Fitting an antibody to a mixed surface on a Bacteroidota toxin

A surface that mixes oily and charged side chains poses an awkward chemical problem. A binder has to bury the hydrophobic ones while offering partners to any charges it cuts off from water. The mostly helical site on this toxin from Bacteroidota is such a surface, with aromatic and aliphatic residues set among acids, lysines and amides. The binder is an antibody Fv. All structures and changes in binding described here are computed, and none is measured.

The target sequence, possibly one domain of the toxin: MAKIVFTNKAKQDLQQIWNYTYDTWSEKQADKYFEDIIARCNNLEYNFERGKDYSKLIPNLKGVKCNRHIIFYRILAQQVIEIARILHEEMDIENHLIN

The starting design: VH: EVQLVQSGAEVKKPGASVKVSCEASGYSYIFYKMNWVRQATGQGPEWMGWMNPFAGRTGYAQKFQGRVTLTGDTSISTAYMELSSLRSEDTAVYYCARKDYVLLLGIDKYVELWGRGTLVTVSS VL: DIVMTQSPSILSASVGDRVTITCRASQTVDDDLAWYQQKPAEAPKLLIYKASNLQSGVPSRFSGSGSGTEFTLTISSLQPDDFGIYYCQQLDRPPYNFGQGTKVEIK

Here is the predicted structure of the unmutated complex.
Amino acid sequence: MAKIVFTNKAKQDLQQIWNYTYDTWSEKQADKYFEDIIARCNNLEYNFERGKDYSKLIPNLKGVKCNRHIIFYRILAQQVIEIARILHEEMDIENHLIN
Amino acid sequence: EVQLVQSGAEVKKPGASVKVSCEASGYSYIFYKMNWVRQATGQGPEWMGWMNPFAGRTGYAQKFQGRVTLTGDTSISTAYMELSSLRSEDTAVYYCARKDYVLLLGIDKYVELWGRGTLVTVSS
Amino acid sequence: DIVMTQSPSILSASVGDRVTITCRASQTVDDDLAWYQQKPAEAPKLLIYKASNLQSGVPSRFSGSGSGTEFTLTISSLQPDDFGIYYCQQLDRPPYNFGQGTKVEIK
């Protein structure tokens, strides 16, 4: 089983997603969307190999979709999965990953 | 071990303020809202508000709006509840509580953690 | 505000009895309802979340049912450790009010 860790940028992405959903819809919907993302991240514990390959952009980078967002992650060491970013699918992904 | 450790009992005069601390350990404090609930003797629990460290937001029950301030310090994983303009009716045990939903997709799992409570006594 | 009303306020029962506690919301809360047990001088302990899901570590004799405005907590065979006060809480929208409580005591 792999350990899931989050970068500071991924934590900031989660913060922004929660705040946007809260401001646009409700606390309940923000919590639900947050839960869905966290559940999808935890699911990588069992299926981290099945993500889409983004290594052409950043070495060792993979991605999985959750709702309208893509969870970008790296396999760092034995049993460690790092959540690098959580970006909306319509964003300029290359620009946001580099920054 | 996952736990919430609250500050000790307080005795206050009417009109004073009290600040109760709640230190989280054994989990990532920033990812989970902290709720505050109080309970007077012989009465049901009463939800006061939440503070969301990852969102930088708070939500208060209207009854406490203007008197309660919920804050936190992520560097020491500690939440604070401050209640001002204390009255005898504010005598209660004050709890911090954390909720988290689903750690795994497809399994509704709800982990709830409460502090042991902080007795605040307001007497003249 | 959504008002949560429990019945009965006090329930006298014997070990082995089947007990049922009802919680009514003044407005629909869908399935966003939790049940708690509280022992003297302790914090509330979660039993049921989302109306019917048994919390990890809670004995299977506890069950919850209902949705919308009417909810039921059932203890299929009351045990000595089950005497105490039970609360429901709606979690649909703030303020997240609790019911007034149901005391389950020895008959």

Numbering runs sequentially along each chain rather than following an antibody scheme. Binder residues are labelled heavy or light, and the others belong to the target.

In the starting model, heavy Phe31 sits against the target's Phe6, Lys11, Leu14 and Phe34, while heavy CDR2 covers the stretch from Gln15 to Asp23. Heavy Lys33 pairs with Glu27 and Asp31, and light Asp30, Asp32 and Asp92 pair with Lys28. Each round is compared with the parent sequence, meaning the best design so far.

Q: What does heavy G56S do in CDR2?

A: The prediction is essentially unchanged. Heavy Gly56 has no consistent contact, and serine only grazes the target's Gln15. Heavy Arg57 also picks up a contact with Trp18, to no evident benefit. The position seems to have room for a small polar side chain but little use for it, and the parent sequence stays.

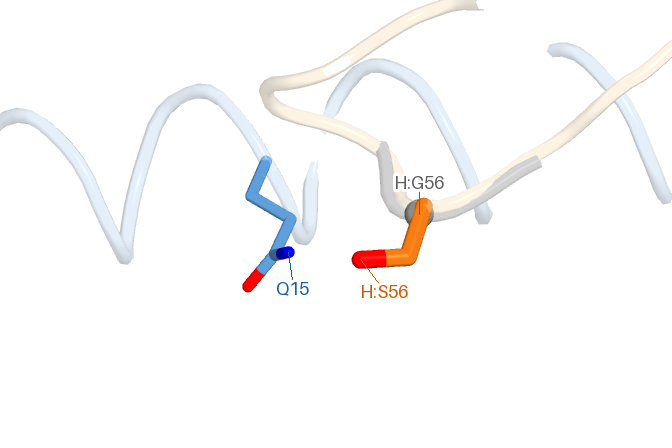
Heavy G56S beside the target's Gln15, with the old side chain in gray, the new one in orange and target residues in blue. Throughout, dashed lines are the polar contacts of just the one model drawn; the discussion ignores those that don't recur across predictions.

Q: How do heavy R57L and heavy Y101R fare together?

A: Predicted affinity falls. In the parent sequence, heavy Arg57 hydrogen bonds to Asn19, lies against Tyr22 and forms a salt bridge with Asp23, while heavy Tyr101 merely brushes Glu35. The variant cannot be placed reliably, so its contacts are unknown. Leucine can supply neither the charge nor the hydrogen bond of arginine, a plausible cost, but the two replacements are not tested separately. Both are dropped.

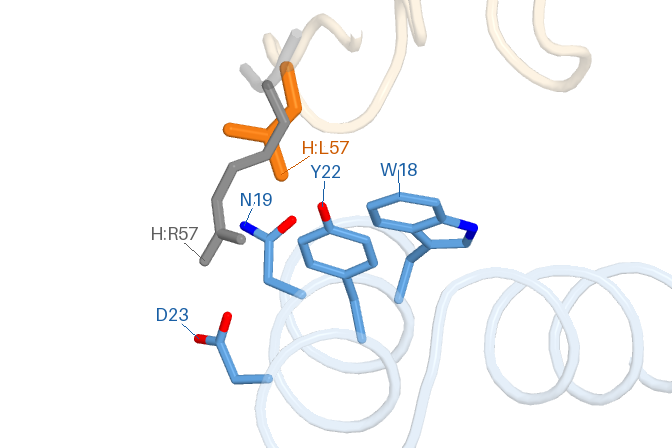
Heavy R57L with the target's Trp18, Asn19, Tyr22 and Asp23.

Q: What comes of pairing heavy I30Y with heavy L105I?

A: This design ranks higher. Neither original residue holds a regular contact. Now heavy Tyr30 in CDR1 rests against Lys11, and heavy Ile105 in CDR3 meets Tyr46. An aromatic ring suits the long hydrocarbon stem of a lysine, just as isoleucine suits a tyrosine ring, so either could contribute. Both enter the parent sequence.

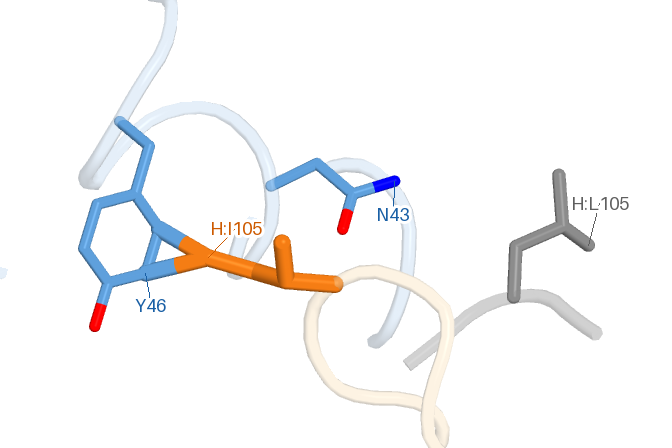
Heavy L105I near the target's Asn43 and Tyr46, with the old binder superimposed on the new pose.

Q: And heavy F54L, which trades a CDR2 ring for a branched chain?

A: Leucine comes out ahead in the prediction. Heavy Phe54 contacts Trp18 and Phe34, whereas leucine nestles against Leu14, Gln15 and Phe34. The backbone hydrogen bond to Gln15 survives. The smaller side chain may fit this hydrophobic spot more comfortably, and it is carried forward.

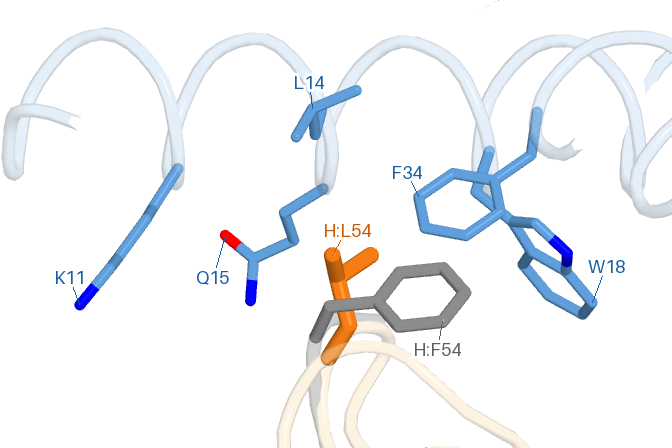
Heavy F54L among the target's Lys11, Leu14, Gln15, Trp18 and Phe34.

Q: What happens with heavy L104A and light Y96F?

A: The pair is computed to be unfavorable. Heavy Leu104 lies against Ala39 and Asn43, and alanine loses that contact. Light Tyr96 in CDR3 hydrogen bonds to Glu27, but phenylalanine, lacking the hydroxyl, only skims it. Either loss could account for the result, and neither replacement is kept.

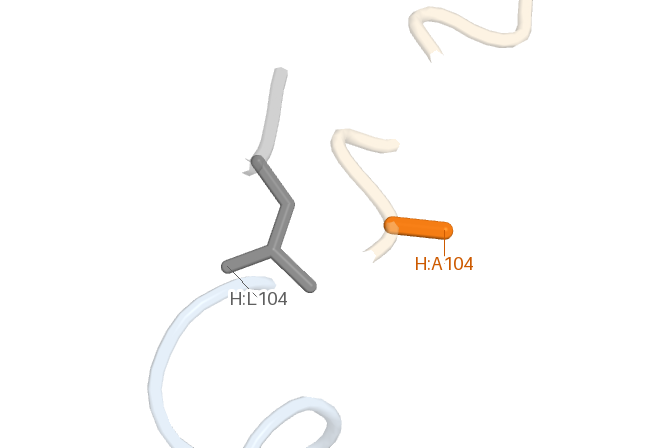
Heavy L104A, with the old binder superimposed on the new pose and no target residue near enough to appear.

Q: How does heavy Y29N do alongside heavy L54F?

A: The design ranks about level with the parent sequence, which is retained. Heavy position 29 makes no lasting contact as either residue. The restored heavy Phe54 touches Gln15 but gives up leucine's backbone hydrogen bond and its contacts with Leu14 and Phe34.

The binder also settles differently. Heavy Phe31 leaves Lys11, while heavy Arg57 reaches Trp18, heavy Tyr101 meets Phe34 and heavy Lys99 forms a salt bridge with Glu35. These gains may offset the losses, so leucine's earlier advantage could depend on its surroundings.

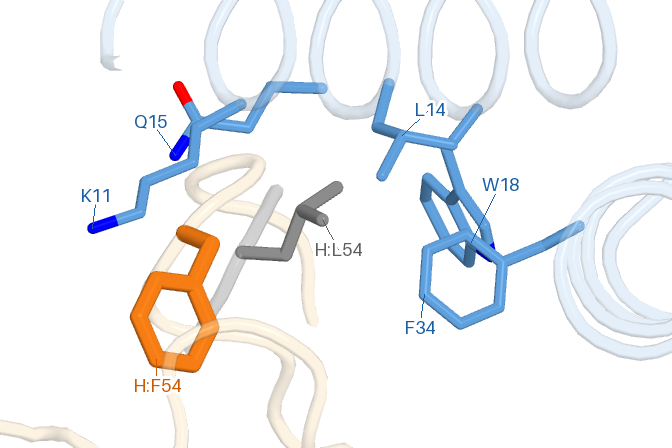
Heavy L54F with the target's Lys11, Leu14, Gln15, Trp18 and Phe34.

Q: What about heavy D108H with light L91S, one in each CDR3?

A: The result is a better predicted binder. Neither position consistently touches the target in this round, before or after, so direct contacts do not explain it. Removing a negative charge or altering how the loops sit might matter, but both are guesses. The two replacements join the parent sequence together.

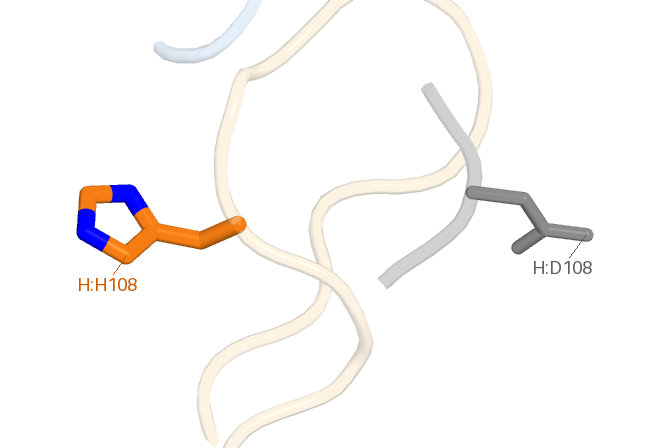
Heavy D108H, with the old binder overlaid on the new pose and no target residue within drawing range.

Q: Does heavy I107V, a small trim in CDR3, make a difference?

A: Predicted affinity holds about steady. Neither isoleucine nor valine keeps a contact here, and heavy Val102 loses its touch on Ala39 without apparent cost. The extra carbon seems to matter little, and the parent sequence keeps isoleucine.

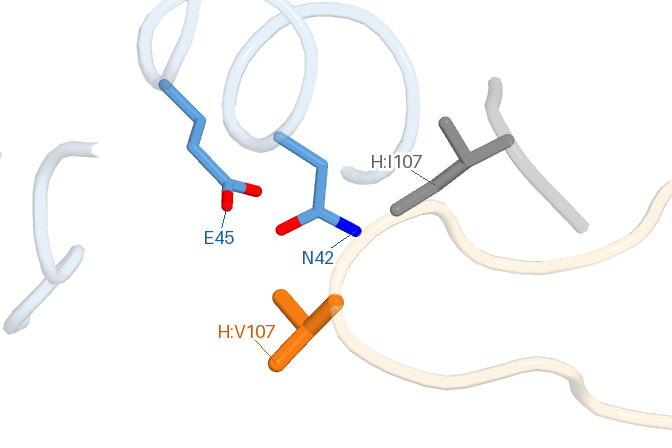
Heavy I107V near the target's Asn42 and Glu45, with the old binder superimposed on the new pose.

Q: What follows from reversing a CDR3 charge with heavy K109E?

A: Predicted affinity rises. Neither lysine nor glutamate engages the target directly, but the surrounding loop changes its contacts. Heavy Leu103 now meets Ala39 as heavy Val102 leaves it, and heavy Ile105 gains Ile4 and Phe6 on the target's strand. The effect is probably indirect, with glutamate favoring a loop shape that buries these hydrophobic side chains. It goes into the parent sequence.

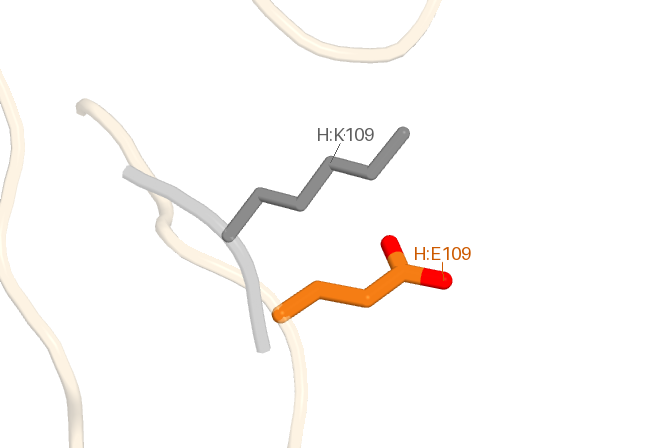
Heavy K109E, with no target residue close enough to show.

Q: Where do heavy F31D and light Y96F leave the design?

A: It falls far behind in the prediction. No dependable model of the complex emerges, so only the old contacts can guide us. Heavy Phe31 fills the patch formed by Phe6, Lys11, Leu14 and Phe34, where a charged aspartate would be costly to bury. Light Phe96 again lacks the hydroxyl that bonds to Glu27. The drop is larger than in the earlier round containing light Y96F, which casts suspicion on the aspartate without isolating it. Both are discarded.

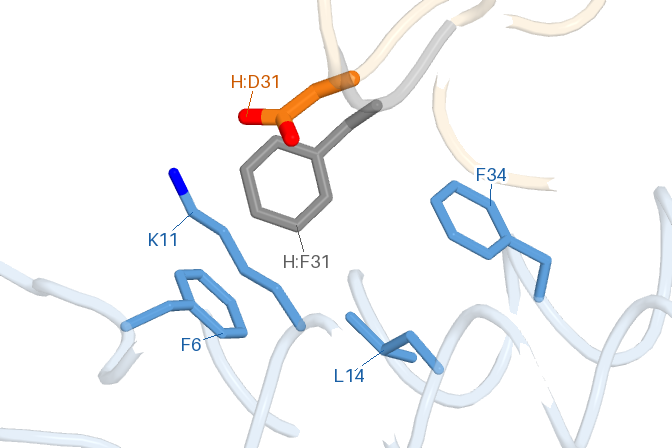
Heavy F31D with the target's Phe6, Lys11, Leu14 and Phe34.

Q: What does light Y96P do on its own?

A: Proline ranks lower and is not kept. The hydrogen bond and packing between light Tyr96 and Glu27 disappear. Heavy CDR3 loses contacts too: heavy Leu103 with Ala39, heavy Ile105 with Phe6, and heavy His108 with Asn42, which it touches in the current parent sequence. Tyrosine appears valuable here, although proline also constrains the backbone, so the missing hydroxyl may be only part of the story.

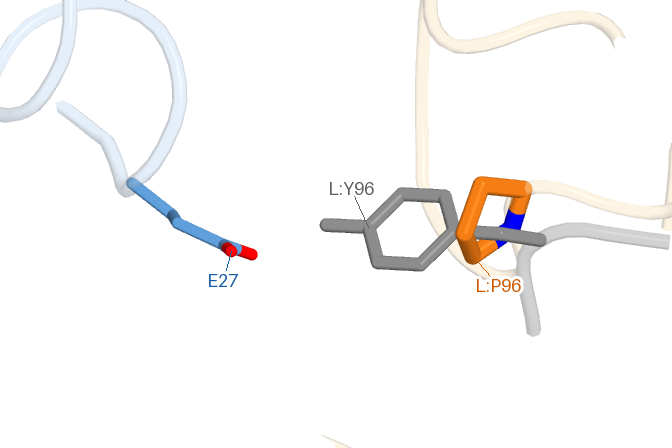
Light Y96P beside the target's Glu27.

Q: How does heavy L104S fare?

A: It makes a poorer predicted binder, so leucine stays. By now heavy Leu104 meets the target through a backbone hydrogen bond to Asn42, and with serine that bond is gone. Serine has the same backbone groups, which suggests that leucine's bulk helps hold the loop in position. That reading also fits the earlier loss of contact with alanine.

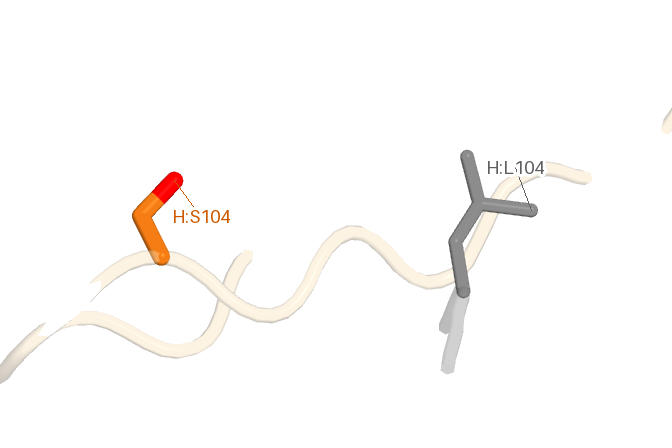
Heavy L104S, with the old binder overlaid on the new pose and no target residue near enough to draw.

Q: What is the effect of heavy F31L with heavy A55E?

A: Predicted affinity falls sharply. The model cannot settle on a trustworthy placement for this variant. Leucine remains hydrophobic but may not cover Phe6, Lys11, Leu14 and Phe34 as the ring does. Heavy Ala55 sits against Trp18 with its backbone bonded to Asn19, and glutamate would bring both bulk and charge to that spot. Either could be responsible, and the parent sequence is unchanged.

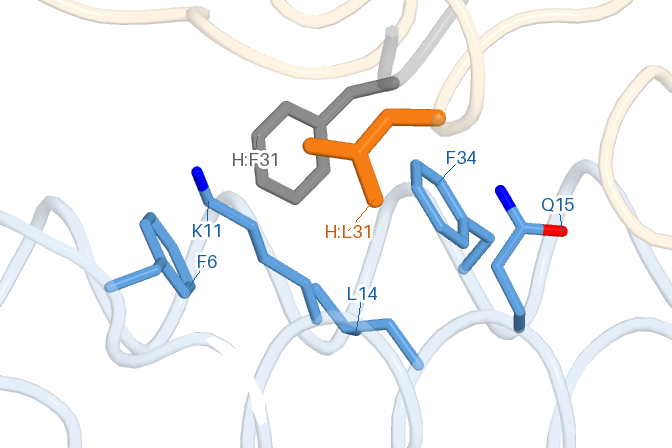
Heavy F31L among the target's Phe6, Lys11, Leu14, Gln15 and Phe34.

Q: What about heavy K33R, which keeps a positive charge in CDR1?

A: Arginine comes out behind in the prediction. It preserves lysine's salt bridges with Glu27 and Asp31 and adds packing against Glu27, so the contacts offer no explanation. Perhaps the broader guanidinium group is harder to accommodate. Lysine remains.

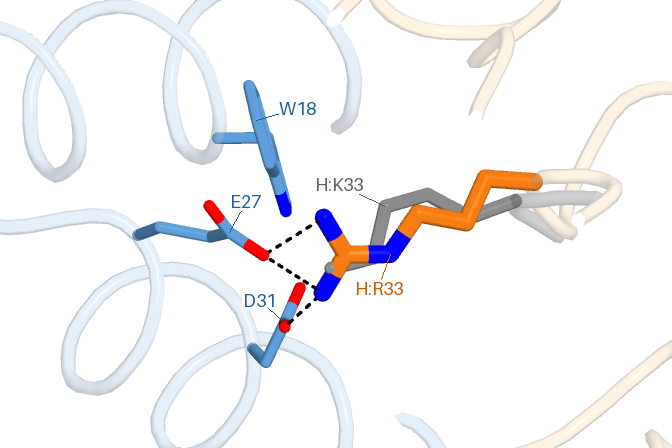
Heavy K33R with the target's Trp18, Glu27 and Asp31.

Q: How do heavy R57Y and heavy I105D do together?

A: The combination is computed to be strongly unfavorable. Heavy Tyr57 lies along Trp18, Asn19, Tyr22 and Asp23 and hydrogen bonds to Asp23, but arginine's salt bridge and its bond to Asn19 are lost. Heavy Asp105 abandons Ile4, Phe6 and Ile38, as might be expected of a charge facing hydrophobic residues.

The binder moves as well. Heavy Tyr29 reaches Ile4, heavy Tyr30 exchanges Lys11 for Phe34 and Ile38, and heavy Phe31 slips off Phe6 and Leu14. The new contacts apparently fail to compensate, though the cost cannot be divided between the replacements. Neither is adopted.

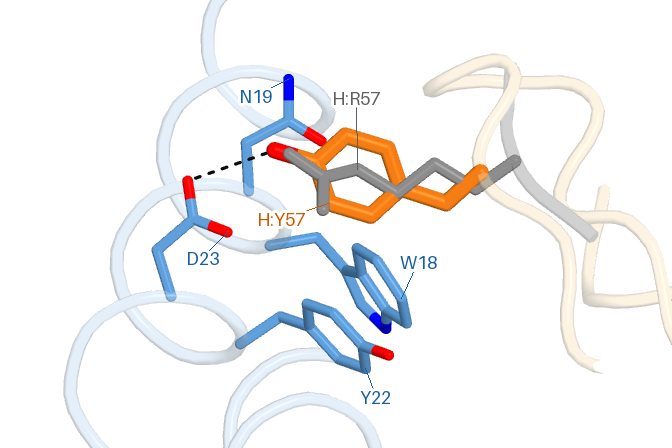
Heavy R57Y with the target's Trp18, Asn19, Tyr22 and Asp23.

The best design overall carries heavy I30Y, F54L, L105I, D108H and K109E, plus light L91S. It ranks far above the start in predicted affinity, and its interface is modelled with confidence.

The final sequence: VH: EVQLVQSGAEVKKPGASVKVSCEASGYSYYFYKMNWVRQATGQGPEWMGWMNPLAGRTGYAQKFQGRVTLTGDTSISTAYMELSSLRSEDTAVYYCARKDYVLLIGIHEYVELWGRGTLVTVSS VL: DIVMTQSPSILSASVGDRVTITCRASQTVDDDLAWYQQKPAEAPKLLIYKASNLQSGVPSRFSGSGSGTEFTLTISSLQPDDFGIYYCQQSDRPPYNFGQGTKVEIK

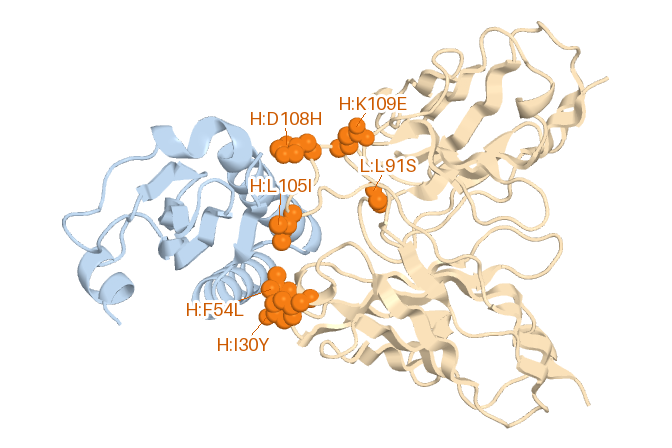
The whole final complex, with the target in pale blue, the binder in pale orange and side chains that differ from the start as orange spheres.

The predictions favor hydrophobic cover for the target's Ile4, Phe6, Leu14, Phe34 and Ile38, supplied by phenylalanine at heavy 31, leucine at heavy 54 and isoleucine at heavy 105. Tyrosine at heavy 30 covers Lys11, and heavy Trp50 and the small heavy Ala55 meet Trp18. Heavy CDR3 grips Asn42 through the backbone at positions 104, 106 and 107, apparently helped by leucine at 104 and glutamate at 109. In the final model, heavy His108 also hydrogen bonds to Glu45.

For the charged residues, the predictions favor lysine at heavy 33 facing Glu27 and Asp31, arginine at heavy 57 facing Asp23, and tyrosine at light 96 bonded to Glu27. The light aspartates around Lys28 persist but are untested. Serine at heavy 104, proline at light 96 and arginine at heavy 33 each lower predicted affinity alone. On the weaker evidence of paired replacements, the predictions also argue against acids at heavy 31, 55 and 105, and against giving up the ring at heavy 31 or the charge at heavy 57.